# Designing a minibinder for an Hpt domain-containing protein

The binder covers a mostly helical surface of the target, an Hpt domain-containing protein from Eubacteriales. A short loop and the neighbouring helices present a patch of aromatic and aliphatic side chains, mixed with polar and charged ones. The 74-residue minibinder meets this surface with its helices 3 and 4. All structures and binding outcomes described here come from computation, and none is a measurement.

Target sequence: MTLQECYEKLGGDYGAVSSRLPSEKFIQKYVLKFAEDKTMELLESSFEGGNFDEAFRAAHTIKGMCQNLSFARLEKSSSALTEALRGGRSPEAPELLQRVREDYELTADTIKEYKSGL

Starting binder sequence: QSAAEELKYILDNSKTVREAAERLKRFLKENNMESAFDYFIDKILGEDDEESKEDLEEFIRFLIKKLEEEEERQ

Mutations always refer to the binder. Each variant is built on and compared with the reference, meaning the best design so far, which at first is the starting binder.

## 1. Y39T

Y39T ranks far worse than the reference. In binder helix 3, Y39 lies against target Y30, M65, N68 and L69. It also hydrogen-bonds to the backbone of target Y30 and F34 and makes a backbone hydrogen bond with target N68. Threonine keeps none of this and touches only target G64. Nearby, binder S35 and F37 lose their bonds to target N68, which suggests that a short side chain here unsettles the whole segment.

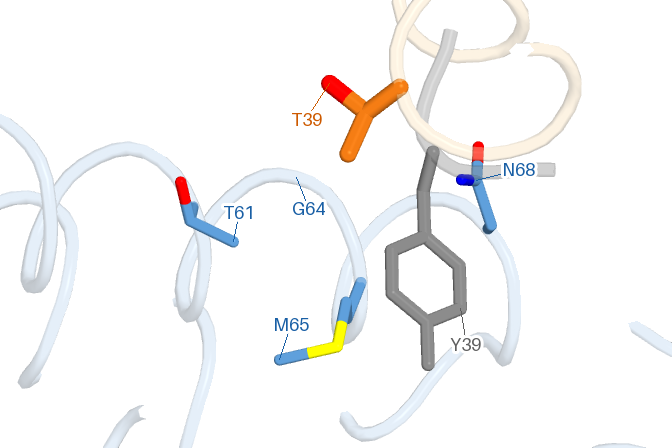
Y39T near target T61, G64, M65 and N68, with the old binder laid onto the new pose, the old side chain in gray, the new one in orange and target residues in blue. Dashes in these pictures mark polar contacts in a single prediction; the text counts only contacts that most of the models share.

## 2. Y9F

With Y9F, predicted affinity is essentially unchanged, and the reference stays. Position 9 is in binder helix 1, where neither tyrosine nor phenylalanine makes a lasting contact with the target. Removing the hydroxyl therefore has no evident bearing on the interface.

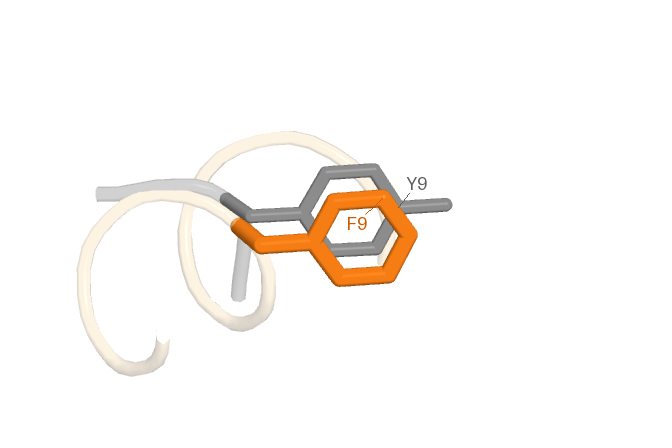
Y9F, with no target residue close enough to be drawn.

## 3. F37H

F37H is expected to reduce affinity sharply. Binder F37, in helix 3, rests on target L21 and makes a backbone hydrogen bond with target N68. Histidine keeps the bond but loses the leucine contact. Its smaller, more polar ring is probably a poor cover for that nonpolar side chain.

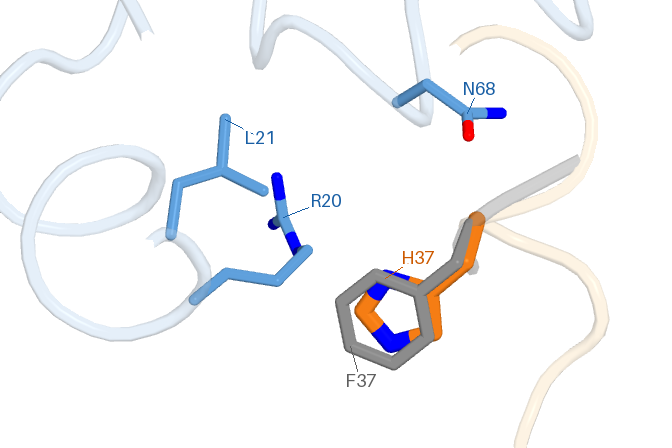
F37H beside target R20, L21 and N68.

## 4. Y39M

The Y39M variant falls far below the reference in the ranking. Methionine only grazes target M65 and N68, and it has no hydroxyl to replace the tyrosine's bonds to the target backbone. Binder S35 and D38 lose their bonds to target N68, and binder F37 leaves target L21. Hydrophobicity alone seems insufficient at position 39, where a broad, rigid ring may be needed.

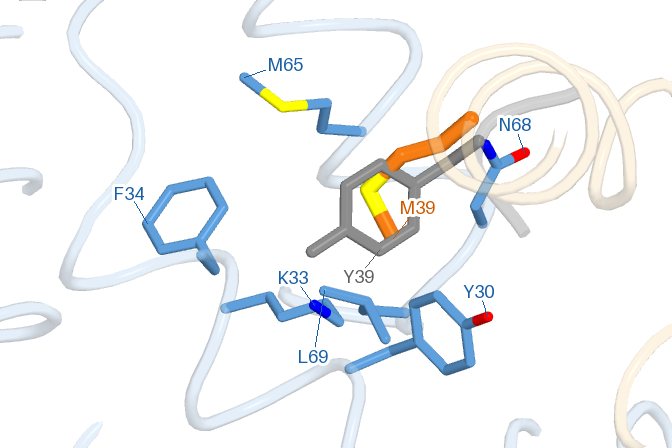
Y39M among target Y30, K33, F34, M65, N68 and L69.

## 5. A36Q+D38S

A36Q+D38S is expected to enhance affinity and becomes the reference. Both positions are in binder helix 3. Q36, like the alanine before it, only brushes target R20 and N68, while S38 keeps the backbone hydrogen bond that D38 makes with target N68. These contacts do not explain the gain, and neither mutation can be credited separately.

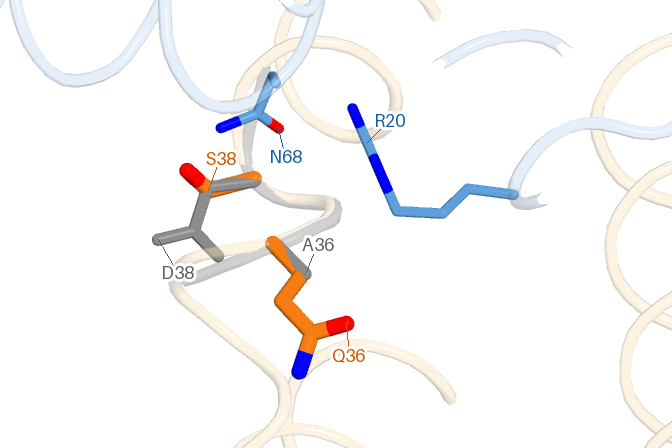
A36Q+D38S next to target R20 and N68.

## 6. Y39W

Y39W ranks worse, so tyrosine stays in the reference. Tryptophan retains the contacts with target Y30, M65, N68 and L69 and adds one with the target's F34, but it loses the hydrogen bonds to the backbone of target Y30 and F34.

Around it, binder K43 loses its salt bridge with target D37, and binder D55 no longer lies against target Y30. Binder F40 gains a backbone bond to target N68, and binder F62 reaches target S19. The larger ring appears to fill the site, though perhaps at a cost to the fit of its present neighbours.

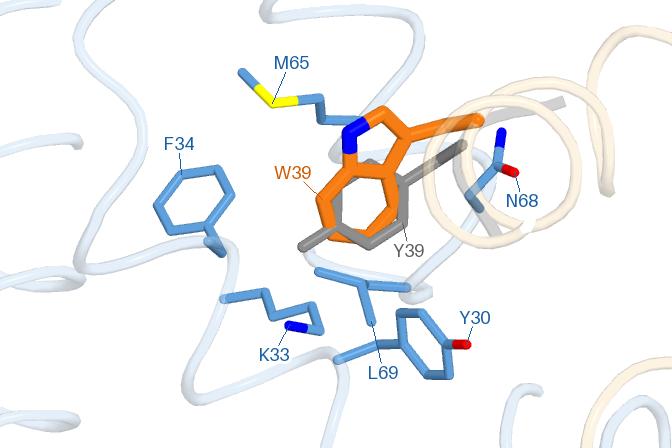
Y39W surrounded by target Y30, K33, F34, M65, N68 and L69.

## 7. F59L

F59L ranks better and is carried forward alongside A36Q+D38S. In binder helix 4, F59 touches target L21 and F26, whereas leucine touches only F26. Meanwhile, binder Q36 settles against target R20. One reading is that a smaller hydrophobic side chain lets the binder seat more comfortably, which outweighs the contact it gives up.

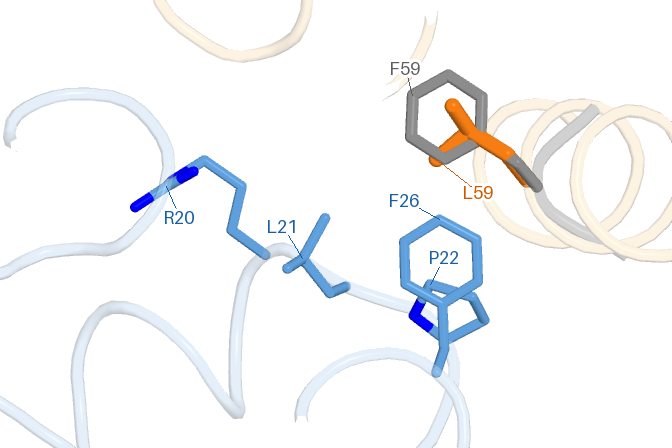
F59L near target R20, L21, P22 and F26.

## 8. Q36N+E58A

Q36N+E58A ranks about level with the reference and is not kept. In the reference, binder Q36 lies along target R20 and makes a backbone hydrogen bond with it; the shorter asparagine keeps only the packing. In helix 4, A58 still touches target P22 but cannot make the hydrogen bond that E58 forms with target S23.

Binder F37 also loses touch with target R20, and binder L59 with target F26. Taken together, these interactions seem to add little in this setting.

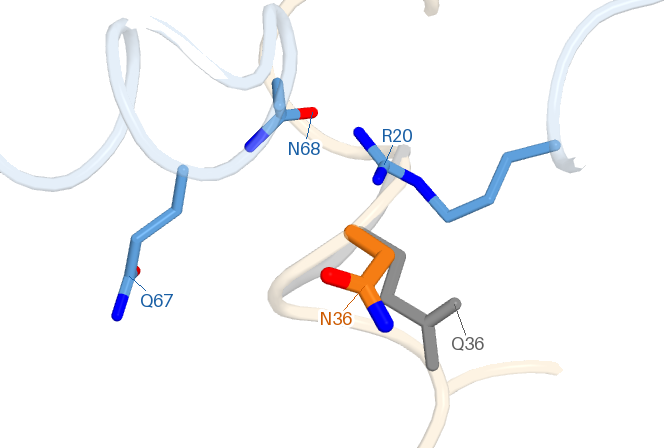
The Q36N mutation of this variant, with target R20, Q67 and N68.

## 9. Q36N+F40I

No clear change in affinity is predicted for Q36N+F40I, and the reference stands. Binder N36 again lacks the backbone bond to target R20. Binder F40, in helix 3, contacts target L21, F26, Y30, N68 and L69. Isoleucine keeps all but L69 and adds a backbone hydrogen bond with target N68.

Next door, binder Y39 loses its contact with target Y30 and its bonds to the backbone of target Y30 and F34, while binder F62 reaches target S19. The gains and losses may cancel.

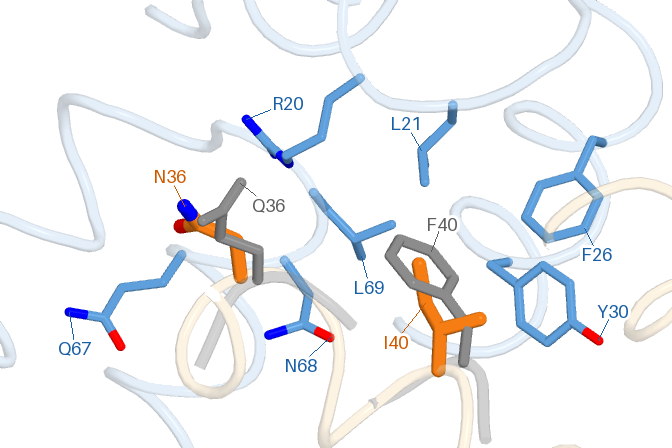
Q36N+F40I with target R20, L21, F26, Y30, Q67, N68 and L69.

## 10. Y39W+F40I

Y39W+F40I is expected to enhance affinity, and both mutations enter the reference. Binder W39 gives up the tyrosine's bonds to the backbone of target Y30 and F34, but spreads across target Y30, K33, F34, M65, N68 and L69. Binder I40 lies against target L21, F26, Y30 and N68, releasing L69, and both new residues make backbone bonds with target N68.

Binder F62 gains target S19. The losses include binder F37's bond to target N68 and binder K43's salt bridge with target D37.

Y39W ranks worse in variant 6, and F40I brings no gain alongside Q36N in variant 9, so the smaller isoleucine plausibly makes room for the indole. This remains an inference, especially as variant 6 also lacks F59L.

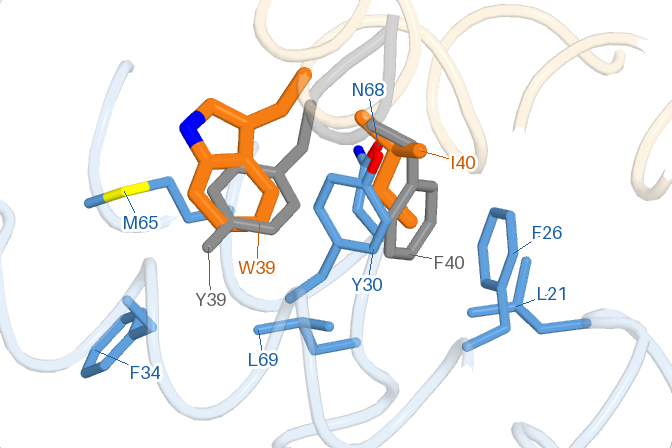
Y39W+F40I against target L21, F26, Y30, F34, M65, N68 and L69.

## 11. K43Q+E47A

K43Q+E47A leaves the ranking about where it is and is not adopted. Both positions lie further along binder helix 3. Q43 rests on target Y30 and K33 just as K43 does, while A47 loses the salt bridge with target K33 and has no lasting contact. That ion pair may be worth little, as is common for charges exposed to water.

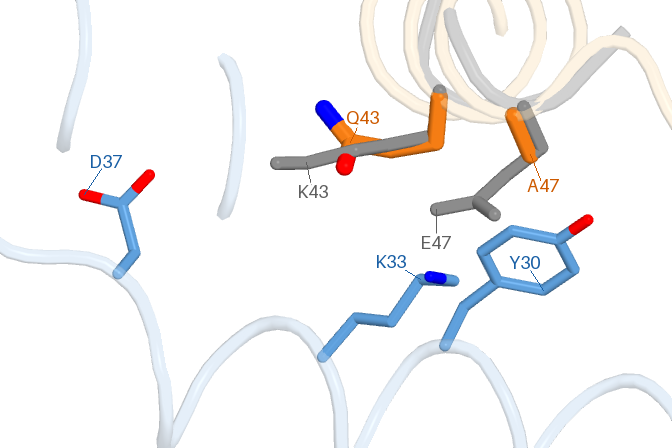
K43Q+E47A near target Y30, K33 and D37.

## 12. F37Y+F62K

For F37Y+F62K, expected affinity is similar to that of the reference, which is retained. Binder Y37 covers target R20 and L21 as phenylalanine does. Given the result with histidine, this suggests that a six-membered aromatic ring suits the spot, with or without a hydroxyl.

In binder helix 4, K62 keeps the contacts of F62 with target R20, L21 and P22 but loses S19. Binder L59 picks up target P22.

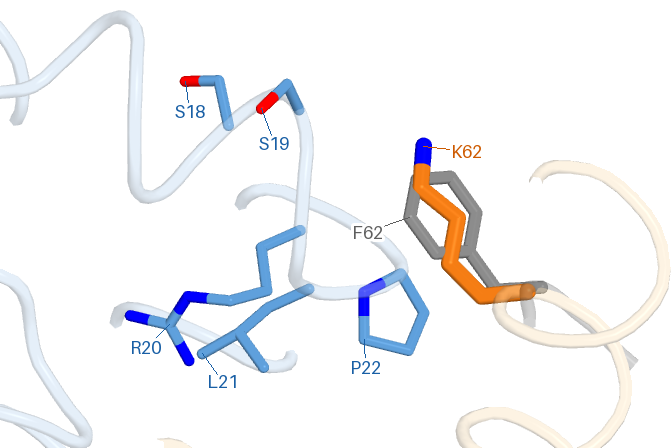
The F62K mutation of this variant, beside target S18, S19, R20, L21 and P22.

## 13. F62K

On its own, F62K ranks about the same as the reference, so phenylalanine stays. The lysine again lies along target R20, L21 and P22 without the S19 contact, and binder K66 now hydrogen-bonds to target S19. Lysine's long hydrocarbon stem can probably stand in for the ring here. The result also implies that F37Y has little effect in variant 12.

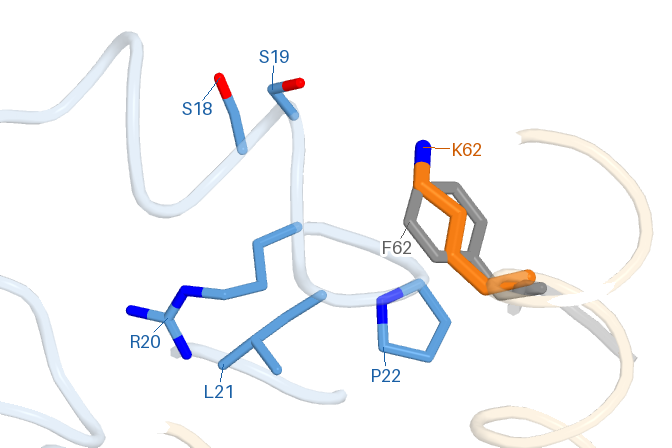
F62K alongside target S18, S19, R20, L21 and P22.

## 14. S35P+E58A

S35P+E58A is predicted to make little difference to affinity and is set aside. Binder P35 keeps the serine's backbone hydrogen bond with target N68. Proline has no amide hydrogen but still offers a carbonyl, and it is often tolerated near the start of a helix. Binder A58 again keeps target P22 and loses the bond to target S23, further evidence that this bond is dispensable.

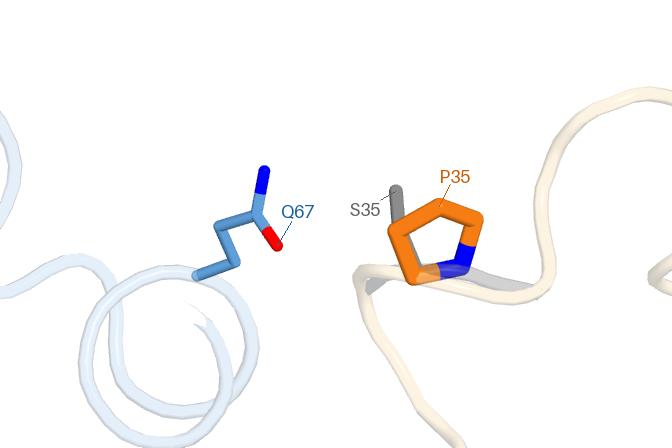
The S35P mutation of this variant, near target Q67.

## 15. K53L+F62K

The ranking holds roughly steady with K53L+F62K, leaving the reference in place. Position 53, in binder helix 4, has no lasting target contact as lysine or leucine. Binder K62 lies along target R20, L21 and P22, and this time trades the phenylalanine's packing against target S19 for a hydrogen bond to its backbone. Binder K66 also bonds to target S19, but these additions bring no apparent advantage.

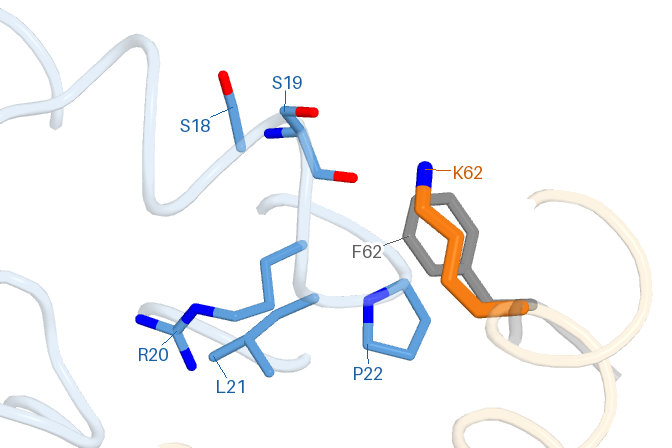
The F62K mutation of this variant, next to target S18, S19, R20, L21 and P22.

## 16. S38R+D55E

S38R+D55E ranks on a par with the reference and is not carried forward. Binder R38 keeps the backbone bond with target N68, as aspartate and serine do at this position. In helix 4, E55 reproduces the interactions of D55: contact with target F26, K29 and Y30, a salt bridge with K29 and a hydrogen bond to Y30.

Binder E51 loses its salt bridge with target K29, binder E58 loses its bond to target S23, and binder K66 comes to touch target S19. Either acid appears to serve at position 55.

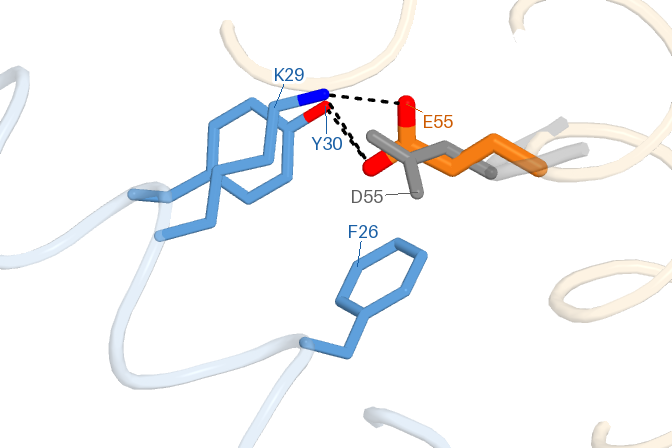
The D55E mutation of this variant, facing target F26, K29 and Y30.

## The final design

The best design overall is variant 10, which carries A36Q+D38S+Y39W+F40I+F59L. It ranks far better than the starting binder, and its interface is predicted with confidence.

Final binder sequence: QSAAEELKYILDNSKTVREAAERLKRFLKENNMESQFSWIIDKILGEDDEESKEDLEELIRFLIKKLEEEEERQ

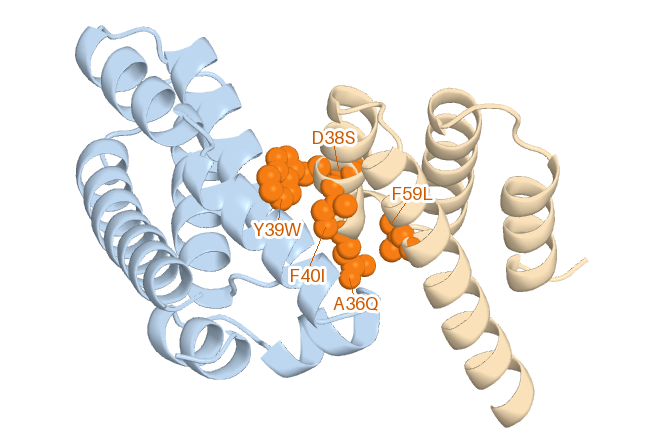
The whole final complex, with the target in pale blue, the binder in pale orange and the side chains that differ from the start as orange spheres.

## What this target wants from a binder

The predictions favor a large aromatic side chain at binder position 39, against target Y30, F34, M65, N68 and L69. The best-ranked arrangement pairs tryptophan there with isoleucine at 40, which covers target L21, F26 and Y30. Binder position 37 is best served by phenylalanine or tyrosine over target R20 and L21, and position 59 by leucine against target F26.

Around this core, the favored design has backbone hydrogen bonds from binder positions 35, 38, 39 and 40 to target N68. It also has Q36 against target R20 and S38, which improve the ranking as a pair. Both acids tried at binder position 55 engage target K29 and Y30, although an uncharged residue is untested. Binder positions 35, 43, 47, 58 and 62 tolerate the substitutions tried, and extra polar contacts at the rim bring no clear predicted gain.

The predictions argue against threonine or methionine at binder position 39, histidine at 37, and tryptophan at 39 while 40 and 59 both remain phenylalanine.